# Fitting a nanobody to an acidic and aromatic helical surface

How do you bind a surface where carboxylates sit right beside greasy side chains? Covering the hydrophobic groups is favorable, but it can strip water from the neighboring acids, which then need new partners. That is the problem at this largely helical site on a helix-turn-helix type 11 domain-containing protein from Bacillota.

Target sequence: MADTGRDIVEYLQEFHKEERTAIKGRELCVLFNLTEKQLRNVVSGLRQDGEAVCSSSYGYWYSTDPEDIEKTMRRLEGQVKNMNISIAGLKKVLMGGAK

Starting nanobody (VHH): EVQLVESGGGLVQPGGSLRLSCAASGFLFAPVIVIHWVRRAPGKGEELVARIELANGNTYYADSVKGRFTISADISKNTAYLQMNSLRVEDTAVYYCARTFAEENYPYTISTIKHWGQGTLVTVSS

Modelled complex:
């Protein structure tokens, strides 16, 4: 049946193969009739399936270049770090509860 | 898998009409999609007959069919159509449906099309 993720990969592989030609997420949303939340979910699923969907502040592209993959990984690791800081903050509330 | 299945071809007399259908599966019609009709006449190369950009509804027609053929799409049915009126013997060909993605500064050429249907034969003969 239909697979929007596969279409996005094919589209990026054809037209957006480098960071300098990245496409903004909002534009992908228009082209594929997605909300931004839906696009993020699709991209997350693609990455979990091993597709080389890269991103930066310039948008999305498809590349198996190790430098592009590492840059994308560092962006994701930064998001995880921020989540961990939030979790640590909540843990302090739990530990200090009935003070 | 991306699939395009054409139907509606057949034998028709000059001046007659046919409606070709192109049912798509494995992808959804969306603004990024461009649908083409391409024909190959006996002993001749491929000719881009019509295309429709789903983002805006813009169409293109070869001069040889302008005013006689109409391309359309029904997004809810995931299907494109070619209405062919006032058919002529020279319209005899196998008609293929094809899909590309829209790209602002990229010209559509037959050589870059990766996704094709199997074709449907249209024979215009008295």
């Amino acid at each position: 049946m239909a697979d929007t993720g596969r279409d996005i990969v094919e589209y990026l592989q054809e037209f957006h193969k480098e960071e300098r030609t990245a496409i903004k997420g909002r534009e992908l949303c228009v082209l594929f009739n997605l909300t931004e939340k839906q696009l993020r979910n699709v991209v997350s699923g693609l990455r979990q399936d091993g597709e080389a969907v890269c991103s930066s502040s310039y948008g999305y592209w498809y590349s198996t270049d190790p430098e592009d993959i590492e840059k994308t990984m560092r962006r994701l690791e930064g998001q995880v770090k921020n989540m961990n800081i939030s979790i640590a903050g909540l843990k302090k509330v739990l530990m200090g509860g009935a003070k | 898998e991306v699939q395009l299945v054409e139907s509606g071809g057949g034998l028709v007399q000059p001046g007659g009409s046919l409606r070709l259908s192109c049912a798509a599966s494995g992808f959804l019609f969306a603004p990024v999609i461009v649908i083409h009709w391409v024909r190959r006449a006996p002993g001749k190369g491929e000719e881009l007959v019509a295309r429709i950009e789903l983002a805006n509804g813009n169409t293109y027609y070869a001069d040889s069919v302008k005013g006689r053929f109409t391309i359309s799409a029904d997004i809810s049915k995931n299907t494109a159509y070619l209405q062919m009126n006032s058919l002529r013997v020279e319209d005899t060909a196998v008609y293929y449906c094809a899909r590309t993605f829209a790209e602002e500064n990229y010209p559509y050429t037959i050589s870059t099309i990766k996704h094709w249907g199997q074709g449907t034969l249209v024979t215009v003969s008295s």

Every structure and binding effect here comes from computation, not experiment. Residues are numbered sequentially along each chain, without an antibody scheme. Each mutant is built on and compared with the parent sequence, meaning the best design so far.

## 1. A30L+V32W+E103M

In the binder's CDR1, Ala30 rests on target Phe32, while Val32 contacts target Tyr11, Leu31 and Phe32 and shares a backbone hydrogen bond with Leu31. In CDR3, Glu103 hydrogen-bonds to target Tyr11 and touches Phe15.

Scoring A30L+V32W+E103M suggests much poorer binding, so the parent sequence stays. No reliable bound arrangement emerges. Crowding in CDR1 is plausible, but the three mutations cannot be separated.

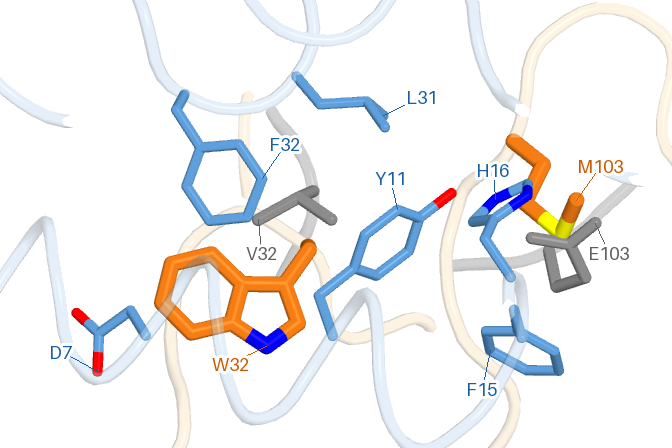
V32W and E103M near target Tyr11, Phe15, Leu31 and Phe32, with old side chains gray, new ones orange and target residues blue. These views use one predicted model apiece and draw its polar contacts as dashes; the text counts only contacts that most of the models share.

## 2. A30F+R99Y

Binder Ala30 touches target Phe32, and Arg99 in CDR3 forms salt bridges with target Asp7 and Glu10.

The A30F+R99Y form is predicted to grip the target far less tightly and is dropped. Its placement is uncertain. Tyrosine cannot replace arginine's charge, a likely cost, though the added ring at position 30 may also matter.

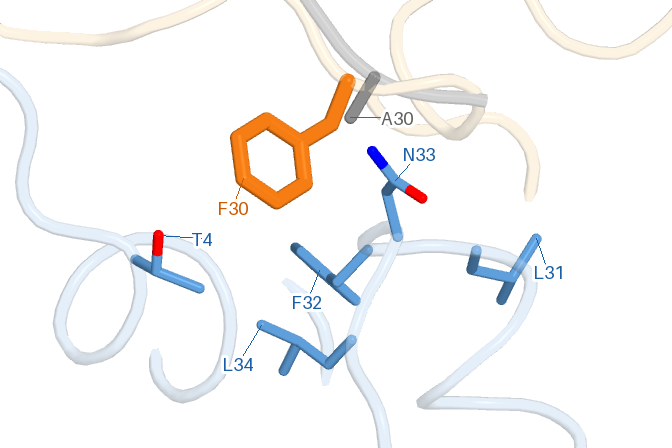
A30F overlaid on the parent's pose, near target Leu31, Phe32 and Asn33.

## 3. E103H

Binder Glu103, which hydrogen-bonds to target Tyr11 and lies against Phe15, now changes alone.

What E103H does to predicted binding is improve it, and this becomes the parent sequence. His103 keeps the Phe15 contact without the Tyr11 hydrogen bond. A mostly neutral ring probably suits an aromatic neighbor, and removing a negative charge may help against this acidic surface.

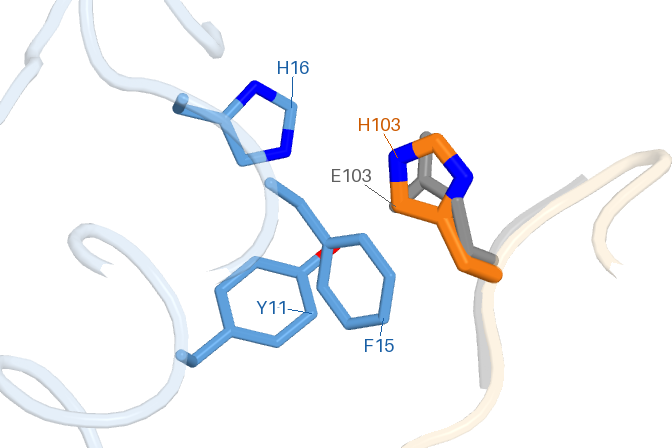
E103H beside target Tyr11, Phe15 and His16.

## 4. R99L

Leucine replaces binder Arg99, the salt-bridge partner of target Asp7 and Glu10.

In the R99L variant, the computed association is far weaker than in the parent sequence, which is retained. The model cannot settle on a complex. The two acids sit about one helical turn apart, where a single guanidinium group can reach both. Leucine presumably leaves their charge uncompensated.

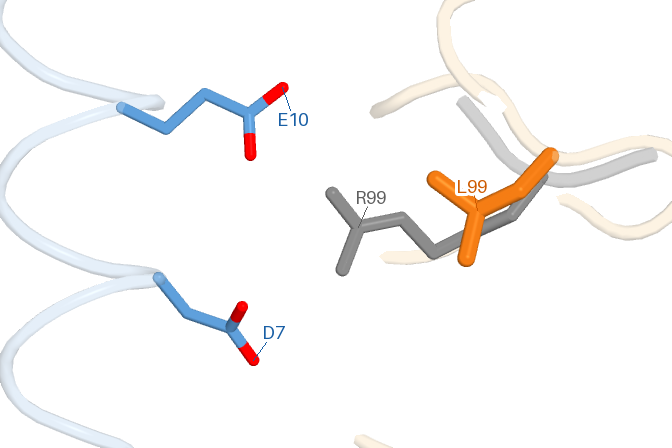
R99L superimposed on the parent's pose, with target Asp7 and Glu10.

## 5. H103Y

Binder His103, lying against target Phe15, is exchanged for a larger aromatic residue.

Engineered into the parent sequence, H103Y roughly preserves predicted binding, and histidine stays. Tyr103 also rests on Phe15, suggesting that either ring serves and that extra size buys little.

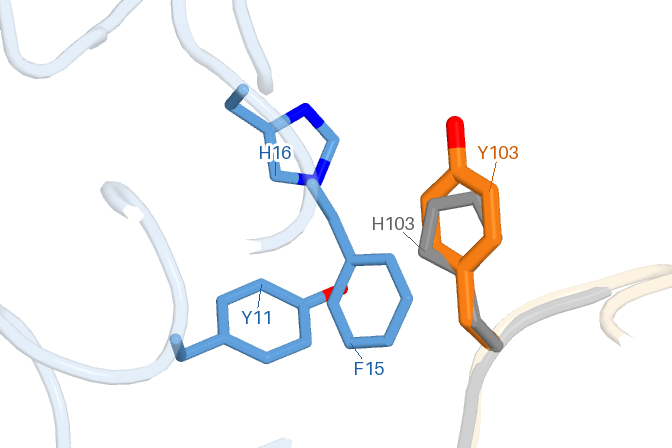
H103Y alongside target Tyr11, Phe15 and His16.

## 6. V32Y

Binder Val32 sits among target Tyr11, Leu31 and Phe32, its backbone hydrogen-bonded to that of Leu31.

Scoring V32Y suggests essentially unchanged binding, so valine stays. Tyr32 keeps the Leu31 and Phe32 interactions but trades Tyr11 for packing and a hydrogen bond with target Asp7.

Elsewhere, binder Gly26 gains a backbone hydrogen bond to target Arg6, and binder Phe101 reaches target Phe15. However, binder His115 loses its hydrogen bond to target Glu10, and binder Arg99 approaches the similarly charged target Arg6. The gains and losses may cancel.

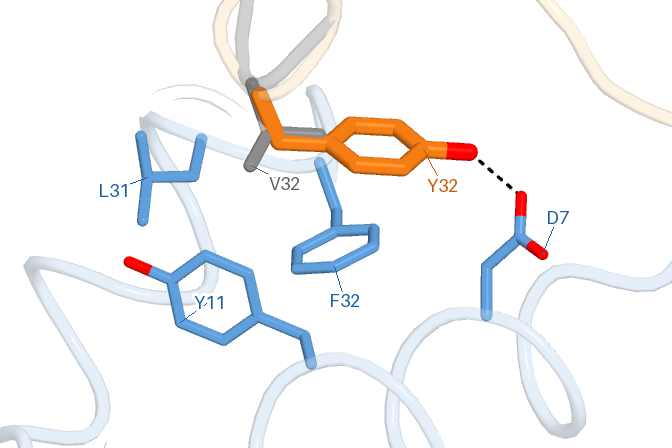
V32Y among target Asp7, Tyr11, Leu31 and Phe32.

## 7. G26D+R99G

Gly26 in CDR1 only grazes the target's first three residues, while binder Arg99 pairs with target Asp7 and Glu10.

The G26D+R99G form is expected to hold the target much less tightly and is discarded. There is no dependable complex to inspect. Losing arginine could be explanation enough, given R99L, so the effect of Asp26 remains unknown.

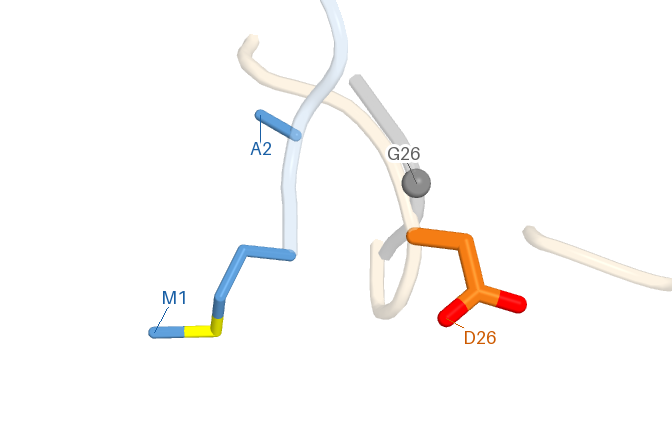
G26D placed on the parent's pose, beside target Met1 and Ala2.

## 8. N58D+H103Y+P107D

Neither Asn58 in CDR2 nor Pro107 in CDR3 contacts the target consistently. Binder His103 leans on target Phe15.

What this combination does to modelled binding is reduce it sharply, and the parent sequence stands. Tyr103 still meets Phe15, and neither aspartate finds a lasting partner, so the contacts do not explain the drop. Since H103Y alone is neutral, suspicion falls on one or both aspartates, perhaps through altered loop shape.

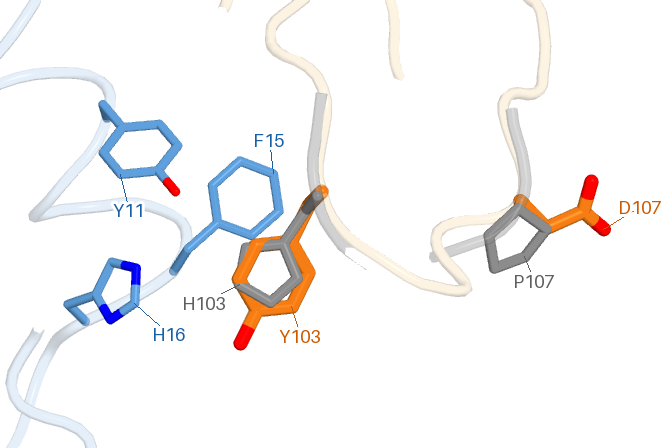
H103Y and P107D, shown with target Tyr11, Phe15 and His16.

## 9. A30Y+P31F+H103V

Binder Ala30, Pro31 and His103 touch target Phe32, Leu31 and Phe15, respectively.

In this variant, the predicted bond with the target is weaker, so nothing is carried forward. Yet the interface looks richer. Tyr30 keeps Phe32 and hydrogen-bonds to target Thr4 and Asp7, while Phe31 makes packing contacts and backbone hydrogen bonds with target Leu31 and Asn33. Val103 keeps Phe15, and binder Phe101 gains target Phe15 and Phe32.

Added contacts evidently need not help. Losing proline's rigidity or the ring at position 103 might outweigh them.

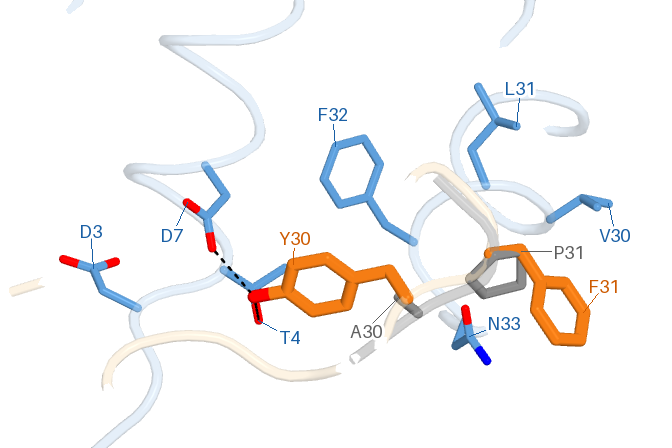
A30Y and P31F near target Thr4, Asp7, Leu31, Phe32 and Asn33.

## 10. V32L

This mutation adds one carbon to binder Val32, which nestles against target Tyr11, Leu31 and Phe32.

Introduced into the parent sequence, V32L greatly loosens predicted binding and is rejected. No trustworthy docking results. Size alone is an unlikely cause, because tyrosine is tolerated. Shape may matter more: valine branches near the backbone and tyrosine is flat, whereas leucine's forked end could fit poorly.

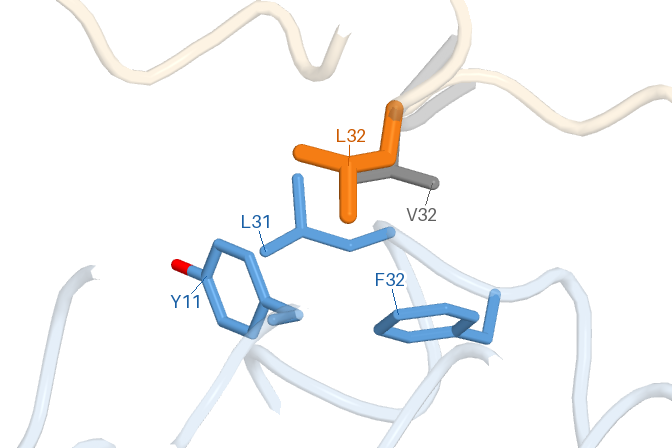
V32L with target Tyr11, Leu31 and Phe32.

## 11. N105G+Y106R

In CDR3, Asn105 has no persistent target contact, and Tyr106 lies against target Phe15.

Scoring N105G+Y106R suggests better binding, and both mutations enter the parent sequence. Arg106 retains the Phe15 contact and adds a salt bridge to target Glu14. Arginine suits such a mixed surface, offering a long stem for packing and a charged tip. Gly105 makes no steady contact but could help the loop adjust, so the credit cannot be divided.

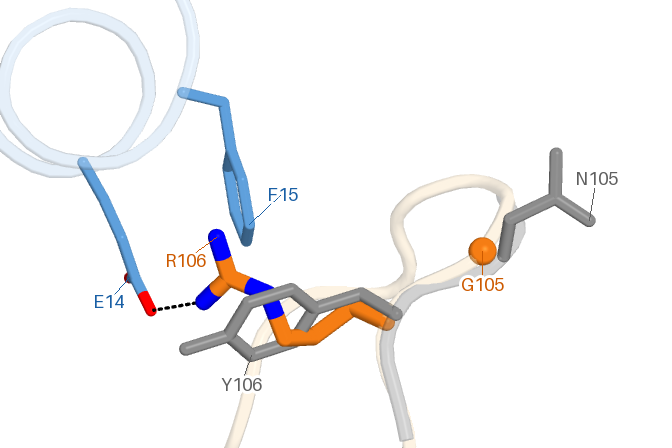
Y106R and N105G, shown with target Glu14 and Phe15.

## 12. A30V

Binder Ala30 offers only a methyl side chain to target Phe32.

The A30V form is predicted to grip more tightly and becomes the parent sequence. Val30 reaches target Asn33 as well as Phe32, and binder Gly26 gains a backbone-to-backbone hydrogen bond with target Asp3. The modest enlargement probably fills space and settles CDR1. Larger residues here appear only in combinations, so the size limit is unclear.

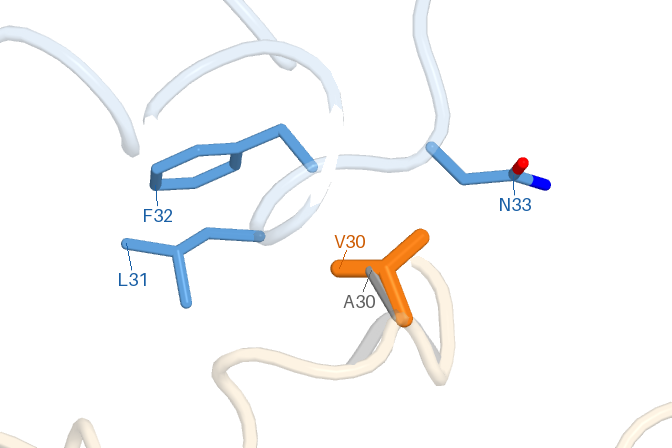
A30V next to target Leu31, Phe32 and Asn33.

## 13. R99Y+F101M

Binder Arg99 bridges target Asp7 and Glu10, and binder Phe101 lies across those acids and target Tyr11.

The computed effect of R99Y+F101M on binding is a large reduction, leaving the parent sequence in place. The bound geometry is unresolved. Lost charge pairing is again the likely cause, which leaves open whether methionine could replace Phe101.

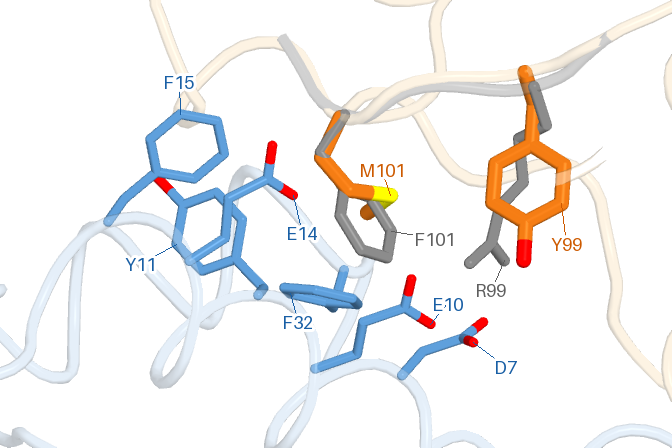
F101M and R99Y overlaid on the parent's pose, near target Asp7, Glu10 and Tyr11.

## 14. F27N+R99Y

Phe27 in CDR1 brushes target Ala2 and Asp7, while binder Arg99 holds target Asp7 and Glu10.

In the F27N+R99Y variant, modelled binding is far weaker, and neither mutation is kept. Tyr99 hydrogen-bonds to Asp7, and Asn27 has no stable contact. Binder Val2 picks up target Asp3, but binder Gly26, Leu28 and His103 lose interactions with target Asp3, Ala2 and His16, respectively. A neutral hydrogen bond seems a poor substitute for the salt bridges, though F27N may contribute.

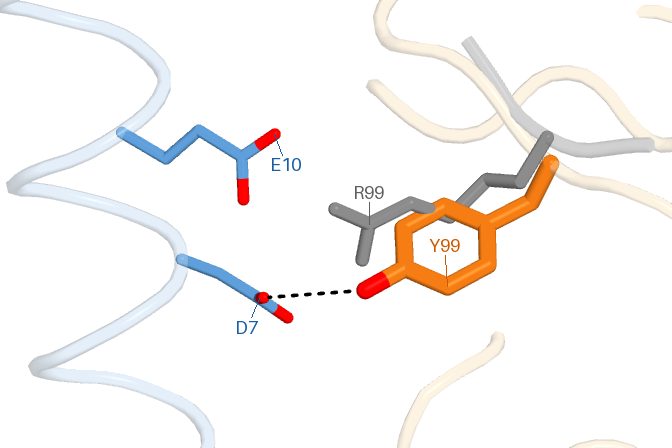
R99Y with target Asp7 and Glu10.

## 15. A102S

Ala102 in CDR3, in marginal contact with target Tyr11, acquires a hydroxyl group.

Built into the parent sequence, A102S leaves predicted binding about the same and is not adopted. Ser102 also just skims Tyr11, so its hydroxyl apparently finds nothing useful on the target.

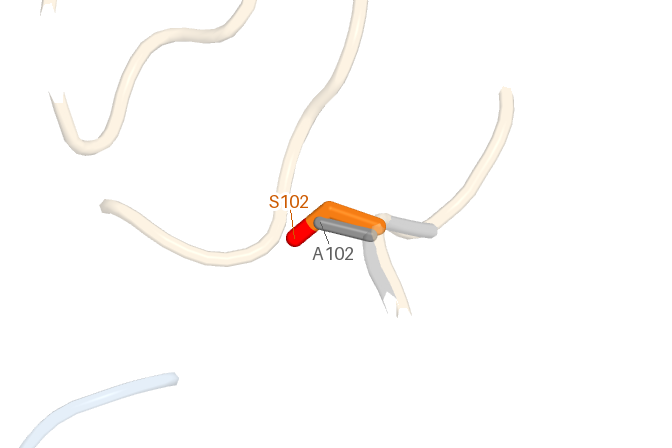
A102S, with no target residue near enough to draw.

## 16. A55G+A102S+P107E

Binder Ala55 in CDR2 and Pro107 in CDR3 lack regular target contacts, and Ala102 only grazes target Tyr11.

Scoring A55G+A102S+P107E suggests better binding, and all three join the parent sequence. Ser102 lightly brushes target Tyr11 and Phe15, while Gly55 and Glu107 remain unengaged, so direct contacts do not account for the gain. With A102S neutral alone, an indirect effect of the other mutations, or of the combination, seems likely.

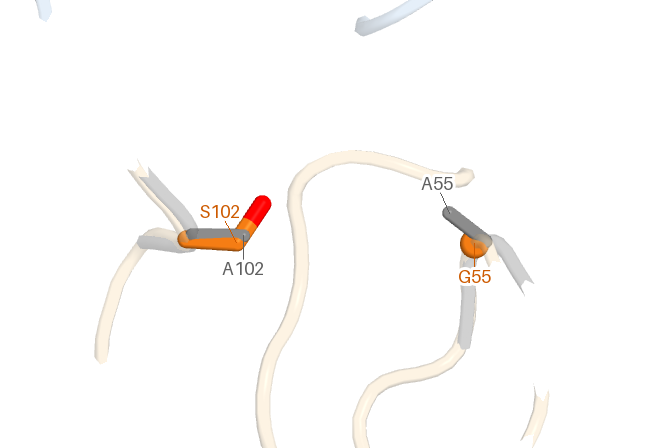
A102S and A55G, with no target residue close enough to show.

## 17. F27E+V32W

Binder Phe27 skims target Ala2, Arg6 and Asp7. Binder Val32 contacts target Tyr11, Leu31 and Phe32 and hydrogen-bonds to the Leu31 backbone.

The F27E+V32W form is expected to grip far less tightly, so the parent sequence stays. No convincing complex is found. Both Trp32 mutants fare badly, hinting that the indole fits poorly, but neither isolates it, and a carboxylate near target Asp7 could also hurt.

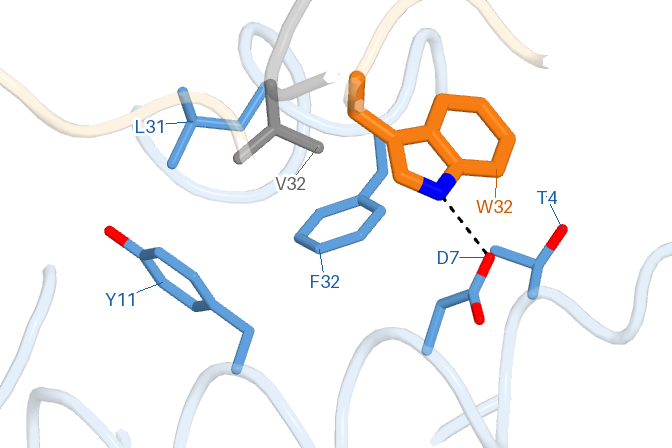
V32W amid target Asp7, Tyr11, Leu31 and Phe32.

## What this target wants from a binder

The best design is mutant 16, which carries A30V+A55G+A102S+E103H+N105G+Y106R+P107E relative to the start. It is predicted to bind far better than the starting nanobody, with a confidently modelled interface.

Final sequence: EVQLVESGGGLVQPGGSLRLSCAASGFLFVPVIVIHWVRRAPGKGEELVARIELGNGNTYYADSVKGRFTISADISKNTAYLQMNSLRVEDTAVYYCARTFSHEGREYTISTIKHWGQGTLVTVSS

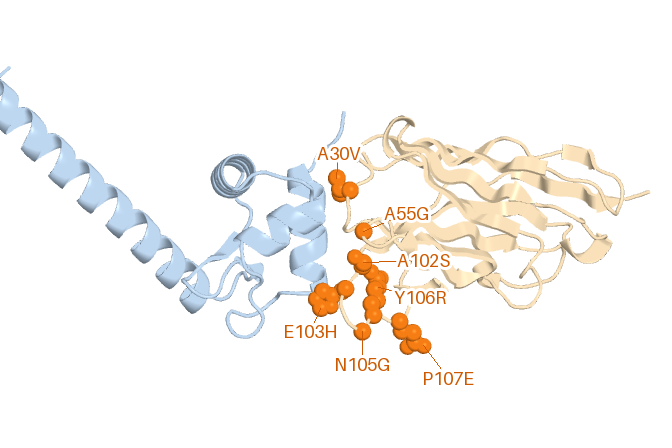
The final complex, with the target pale blue, the binder pale orange and side chains that differ from the start as orange spheres.

The predictions favor positive partners for the target's acids: binder Arg99 for Asp7 and Glu10, and binder Arg106 for Glu14. Binder His115 adds a hydrogen bond to Glu10. They also favor rings along this helix. Binder Phe101 covers target Asp7, Glu10 and Tyr11, while binder His103 ends up against target Tyr11 and Phe15 and hydrogen-bonded to His16. Tyrosine does comparably at 103 when tested alone.

In CDR1, the predictions favor compact hydrophobic residues. Val30, Pro31 and Val32 cover the target's Leu31 to Asn33 stretch, secured by a backbone hydrogen bond to Leu31. Nearby, the binder's Gly26 backbone engages target Asp3 and Arg6, and binder Leu28 rests on target Ala2.

The clearest things to avoid are leucine at binder position 32 and removing Arg99, which accompanies a large predicted loss every time. Trp32, bulky residues at 30 and 31, and the Asp58/Asp107 pair are also suspect, though only from combined mutations.